The target is a dinitrogenase iron-molybdenum cofactor biosynthesis domain-containing protein.

Target sequence: MKIAIASEGKNLDSEISKRGGRAPYYFIFESKKLVETIKNPFASGSGGAGFSVAYMLAEKNVKLVVAGKVGGNMESALKEKGINFREESNKKVEEVI

Starting nanobody, numbered sequentially along the chain: QVQLVESGGGLVQAGGSLRLSCAASRSDIPFPLMGWYRQAPGKQRELVADILSIGITDYADSVKGRFTIARDNAKNTAYLQMNSLKPEDTAVYYCNAFRYSGGGIDLWGQGTQVTVSS

The two are predicted to dock like this:
Amino acid sequence: MKIAIASEGKNLDSEISKRGGRAPYYFIFESKKLVETIKNPFASGSGGAGFSVAYMLAEKNVKLVVAGKVGGNMESALKEKGINFREESNKKVEEVI
Amino acid sequence: QVQLVESGGGLVQAGGSLRLSCAASRSDIPFPLMGWYRQAPGKQRELVADILSIGITDYADSVKGRFTIARDNAKNTAYLQMNSLKPEDTAVYYCNAFRYSGGGIDLWGQGTQVTVSS
């Protein structure tokens, strides 16, 4: 199962981002393997970031998103793509993986 | 030094149940990922189930609906409840505990034999 973790930075000691659709980075894990580190191309732009990120993660076969907060638009887009989410606040990425 | 202590294997008839346990010898060293792998003779070791400290589980398709993984974070212990066992489940079962922090720690148990007779 592939898991995406929203991150405020590019290192695993970074905080899990509270900006589910506008996190600076996403780490994609499959089991014990870091498959990819994504610099979010939608982090600073006009609206639709939550949908765009959900679509991008669906294309990568992500099944779960971990973020500090997932907004309503992103939640709806994730649900449409069959992607679950968990909200985890005040934790570093390495604390959950 | 941290070690994994496994228990619960053995011989069981098809349709029976077993419960495997795996405890890290130090509860003050967290492992966000704990799980079970198995290896049958002549086959590669395969993931059976794993569980994150935040409660997220993953299962091999061959065991979904029959096996349940759980953990007790305070005890740094994982449990594998194996129900409706089949002869195909016969293997050595290995506990695994993993963390990225600390330079990537990947611990393995010694393995416990599970044998399911028809």

Every structure and binding effect described here was computed rather than measured.

The first step changed P to V at position 32, in the binder's CDR1. Binding-wise, the variant was predicted to be severely impaired. The proline had rested against target residues E95, V96 and I97, whereas the valine variant could not be placed reliably. Both side chains are small and nonpolar, so the ring's shape or its restraint on the loop probably mattered.

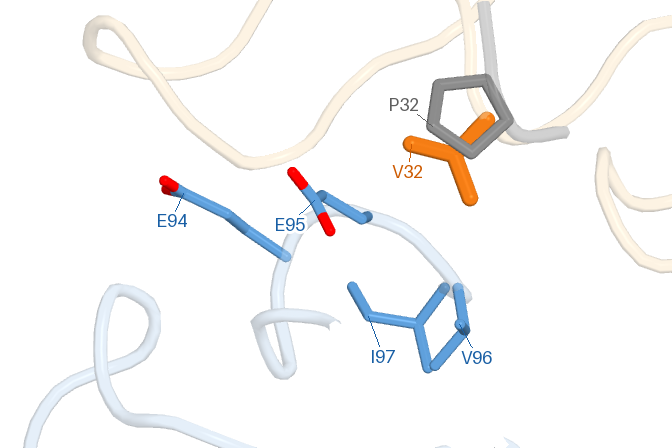
P to V at position 32 beside target E95, V96 and I97, with the old side chain gray, the new one orange and target residues blue. In every panel, a dashed line is a polar contact in that particular model; the description keeps to bonds found in a majority of the models.

Next came F to E at position 98, in CDR3. This binder was modelled to bind far more weakly than the baseline, the best design so far. The phenylalanine had lain against target K32. Glutamate might seem a natural partner for lysine, but no dependable complex emerged, suggesting that a nonpolar surface served better here than an opposite charge.

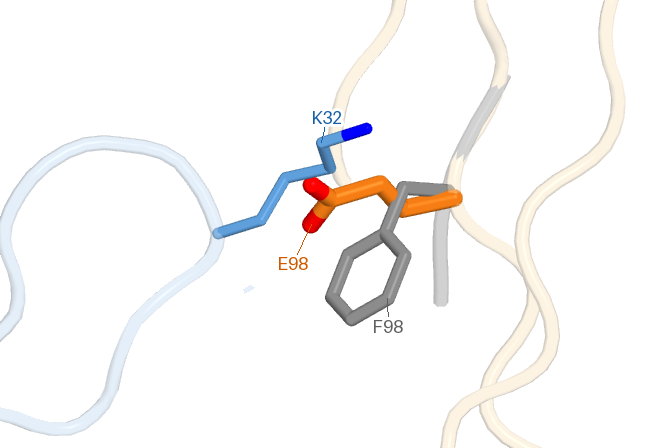
F to E at position 98, overlaid on the baseline pose beside target K32.

Under L to A at position 52 and S to K at position 101, predicted binding was worse. The leucine, in CDR2, had grazed target I3, V96 and I97, while alanine only brushed V96. In CDR3, lysine sat against target E94 as serine had, without gaining a salt bridge. Lost nonpolar coverage may have been the cost, but neither substitution was tested alone.

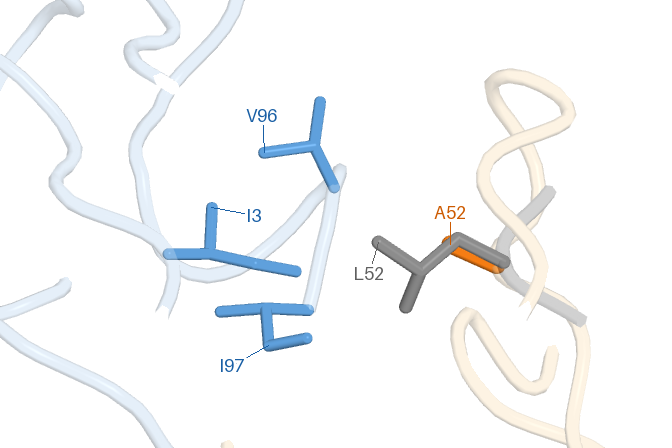
L to A at position 52, with target I3, V96 and I97.

Carrying S to T at position 53 and Y to Q at position 100, the nanobody was expected to be a much weaker binder than the baseline. The serine had only skimmed target E95 and V96. The CDR3 tyrosine had nestled against target L12, F29, K32 and I97 and hydrogen-bonded to the backbone of K32 and L34. Its loss was the likelier culprit, though the pair left no trustworthy structure to inspect.

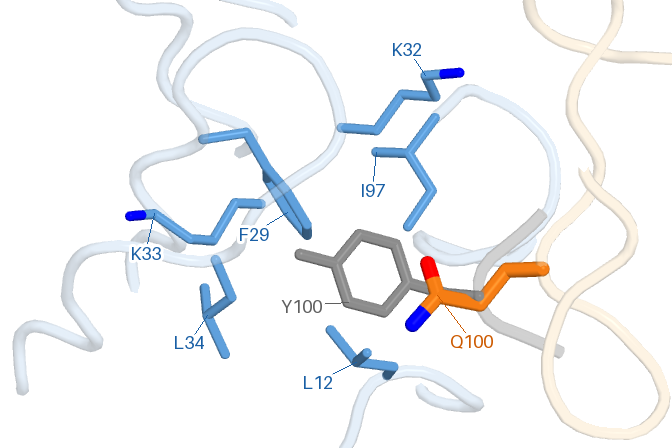
Y to Q at position 100, with target L12, F29, K32, L34 and I97.

Another step combined L to G at position 33 with F to G at position 98. Computed binding was badly impaired, and the binder's placement became uncertain. The leucine had lightly touched target S31 and K32, and the phenylalanine had also met K32. Two glycines would strip that surface away and could loosen both CDR1 and CDR3.

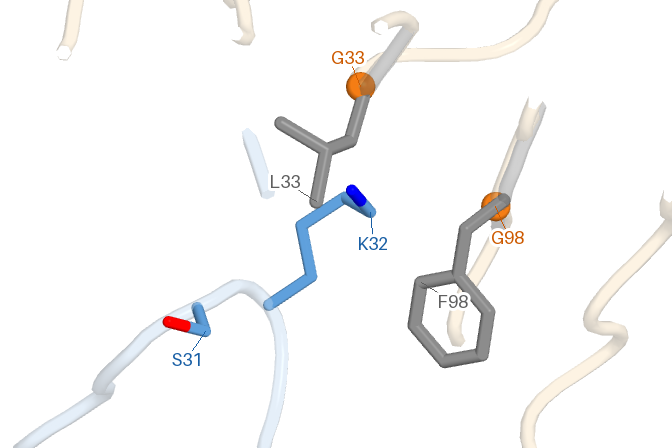
L to G at position 33 and F to G at position 98, with target S31 and K32.

I to G at position 56, in CDR2, was evaluated next. This binder was predicted to bind more weakly than the baseline. Isoleucine had leaned on target L64 and R86, but glycine scarcely reached M1 and L64. Elsewhere, binder D50 gained a hydrogen bond to target S31 and binder L52 met target I3, while binder P32 lost target E95. The gains apparently did not make up for the missing side chain.

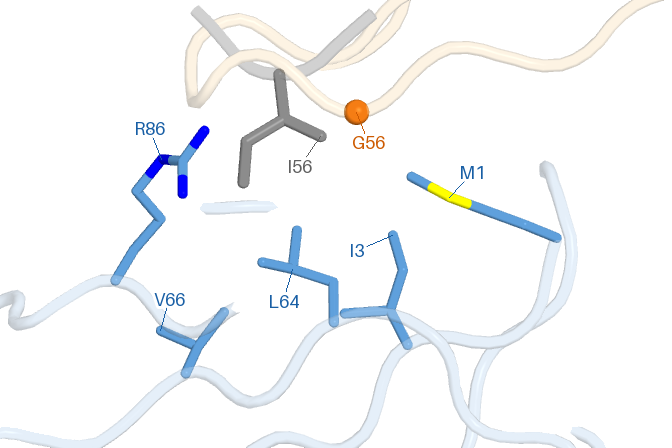
I to G at position 56, with target M1, L64 and R86.

Under Y to E at position 100, modelled binding was far worse, with no convincing arrangement of the two proteins. The substitution removed the ring that had covered target L12, F29 and I97. A short, negatively charged side chain was probably a poor match for that nonpolar patch, especially with target E94 nearby.

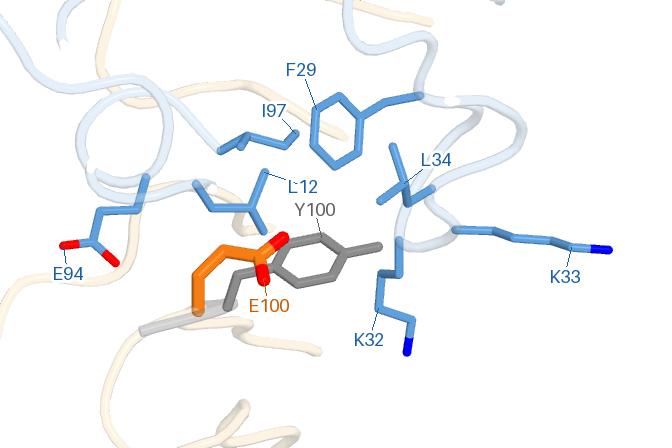
Y to E at position 100, overlaid on the baseline pose near target L12, F29, E94 and I97.

Carrying D to Y at position 50, in CDR2, the nanobody was predicted to be a stronger binder, and it became the baseline. Aspartate had made only glancing contact with target S31, whereas tyrosine settled against it. The larger side chain plausibly filled some open space at the interface.

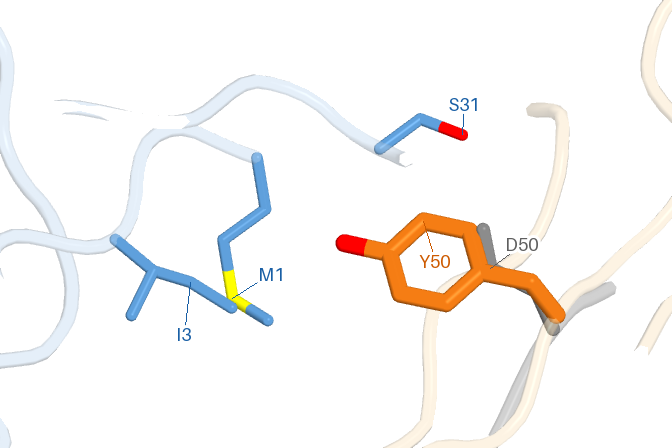
D to Y at position 50, with target M1, I3 and S31.

With Y50 in place, the next substitution was I to E at position 54, also in CDR2. Binding-wise, the variant was computed to be greatly impaired. Isoleucine had fitted against target E88 and V96, with a backbone hydrogen bond to R86. The variant gave no reliable structure, but replacing a nonpolar contact with an acid beside target E88 would be expected to cause repulsion.

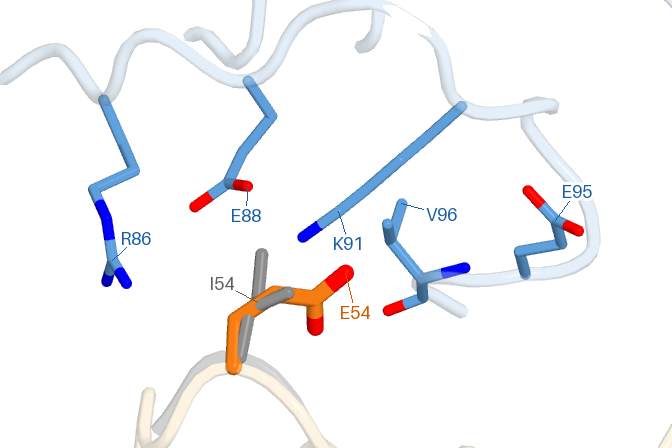
I to E at position 54, overlaid on the baseline pose near target R86, E88 and V96.

L to I at position 33 and Y to R at position 100 were then evaluated together. This binder was modelled to bind more strongly than the baseline, and both substitutions were carried forward. Binder residue 33 kept its contact with target K32 and traded S31 for I97.

Arginine retained the tyrosine's contacts with target F29 and I97 and its hydrogen bond to the K32 backbone. It gave up target L12 and L34, but reached E94 and hydrogen-bonded to the I97 backbone. Its long stem may have stood in for the ring while its positive tip suited the acidic surroundings, although the gain could be credited only to the pair.

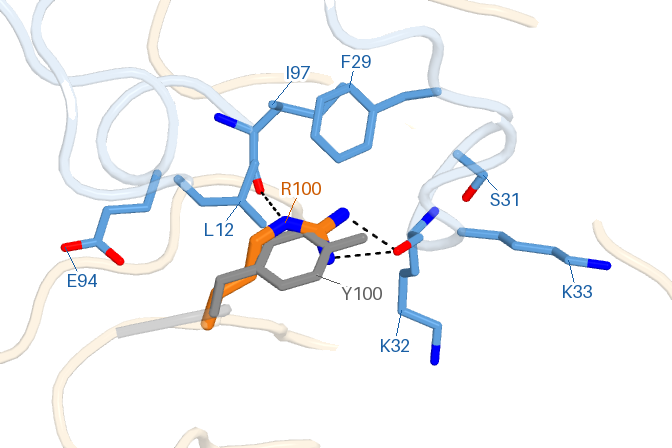
Y to R at position 100, with target L12, F29, K32, E94 and I97.

Under I to L at position 56 and N to I at position 96, predicted binding was much worse, and no clear binding mode remained. Binder I56 had contacted target L64 and R86, and binder N96, in CDR3, had hydrogen-bonded to target K32. Leucine preserved the nonpolar character of the first site, but isoleucine removed the polar group from the second.

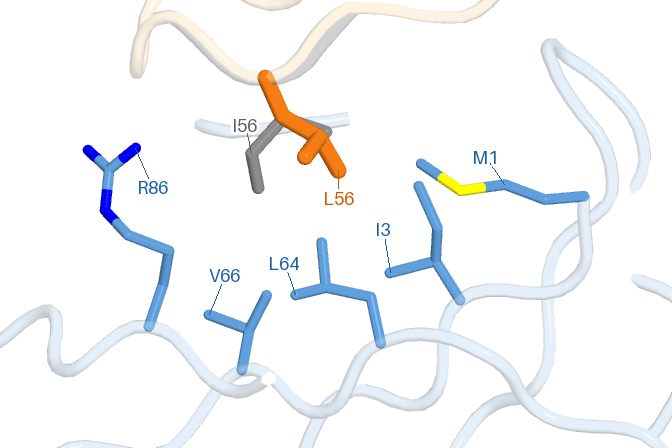
I to L at position 56, overlaid on the baseline pose near target L64 and R86.

Carrying only N to I at position 96, the nanobody was expected to be a far weaker binder than the baseline, and it again could not be positioned with confidence. Isoleucine's side chain cannot accept a hydrogen bond, so target K32 probably lost a needed partner. This substitution was enough to account for the previous result, leaving the effect of leucine at position 56 unknown.

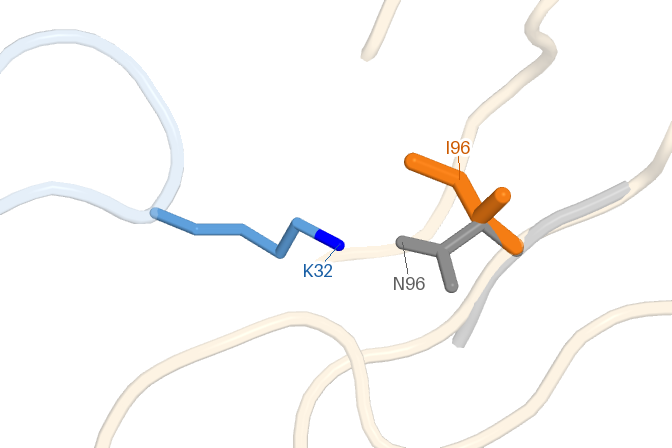
N to I at position 96, overlaid on the baseline pose beside target K32.

The following step restored a starting residue, with Y to D at position 50. Predicted binding was essentially unchanged, and the baseline kept its tyrosine. Where the ring had pressed against target S31, aspartate now hydrogen-bonded to it. With binder I33 and R100 present, either way of meeting the serine seemed to serve, so tyrosine's earlier advantage appeared to depend on context.

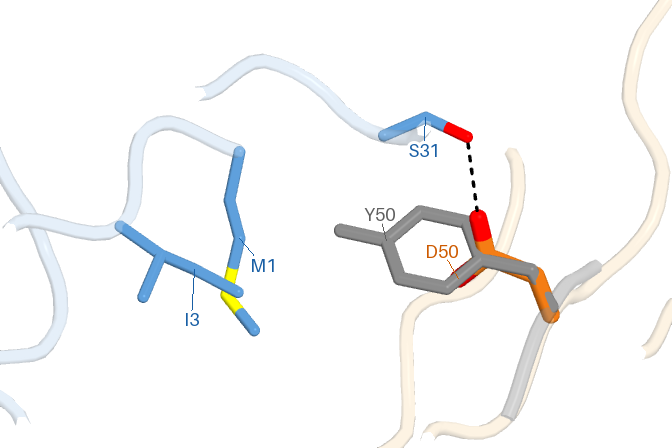
Y to D at position 50, with target M1, I3 and S31.

I to F at position 54 was evaluated next. This binder was computed to bind far more weakly than the baseline. Phenylalanine kept the contacts with target E88 and V96 and the backbone hydrogen bond to R86, and added packing against V66 and R86. However, binder S53 lost its hydrogen bond to the target's E95 backbone, and binder R100 lost its packing against target I97. The bulky ring may have gained local contacts by nudging the rest of the interface out of place.

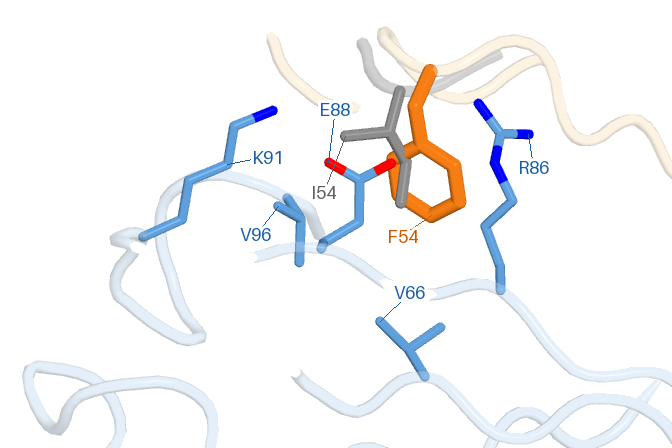
I to F at position 54, with target V66, R86, E88 and V96.

Under L to D at position 52 and R to T at position 100, modelled binding was far worse, and no credible complex formed. In the baseline, both residues had rested on target I97. Aspartate would put a charge by that nonpolar side chain, and threonine was probably too short to span target F29, E94 and I97 as arginine had. Either could have been responsible.

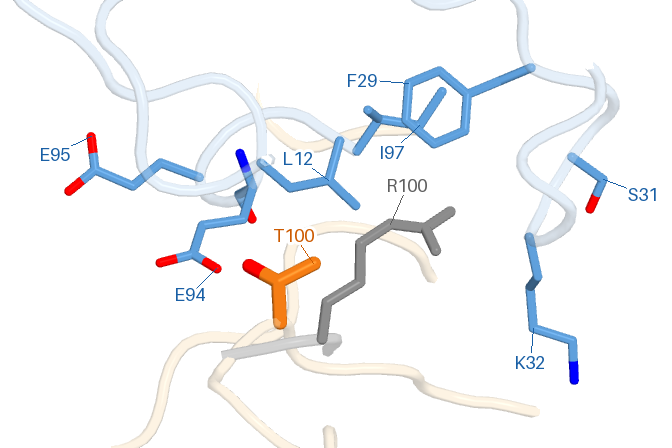
R to T at position 100, overlaid on the baseline pose near target F29, K32, E94 and I97.

Carrying I to V at position 54 and R to Q at position 100, the nanobody was predicted to be a much weaker binder than the baseline, with no well-defined placement. Valine offered less surface to target E88 and V96, while glutamine lacked arginine's reach and charge near target E94. Glutamine at position 100 had fared poorly before, but on both occasions it came with another substitution.

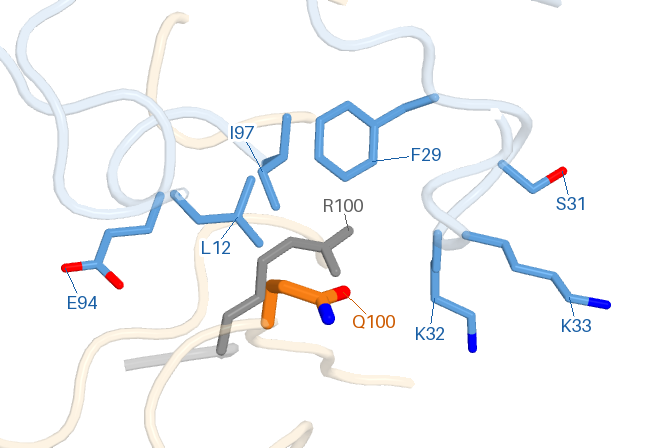
R to Q at position 100, with target F29, K32, E94 and I97.

The best design overall combined L to I at position 33, D to Y at position 50 and Y to R at position 100. It was predicted to bind far better than the starting nanobody, and its interface was modelled with confidence.

Final sequence: QVQLVESGGGLVQAGGSLRLSCAASRSDIPFPIMGWYRQAPGKQRELVAYILSIGITDYADSVKGRFTIARDNAKNTAYLQMNSLKPEDTAVYYCNAFRRSGGGIDLWGQGTQVTVSS

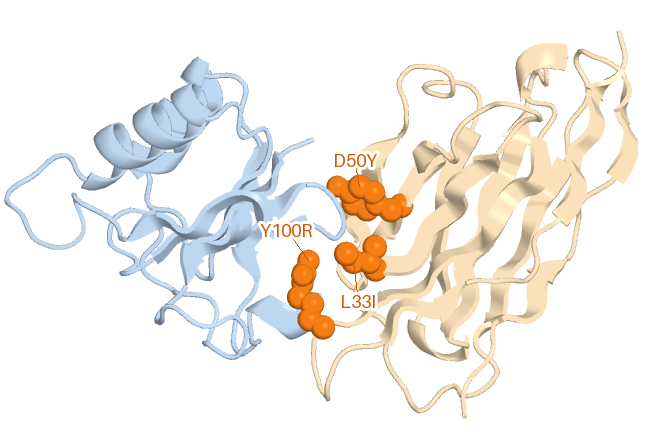
The whole final complex, with the target pale blue, the binder pale orange and the side chains that differ from the start as orange spheres.

For this target, the predictions favored closely fitting nonpolar side chains in CDR1 and CDR2: binder P32 against target E95 to I97, binder I54 against target E88 and V96, and binder I56 against target L64 and R86. Binder I33 and L52 added cover for target I97, though neither was tested alone. Position 50 was more forgiving, accepting tyrosine or aspartate opposite target S31 in the final design.

In CDR3, they favored surrounding target K32 with an aromatic face from binder F98 and a hydrogen bond from binder N96, alongside a salt bridge from binder D106, which was never varied. Position 100 did best with a large side chain able both to cover target F29 and I97 and to hydrogen-bond to the target backbone. Tyrosine did this, as did arginine, which was paired with I33 in the best design.

The predictions argued against glutamate at binder positions 54, 98 and 100, valine in place of P32, glycine at 56 and a nonpolar replacement for N96. They also disfavored an aromatic ring at position 54, where extra local contact came with losses elsewhere in the interface.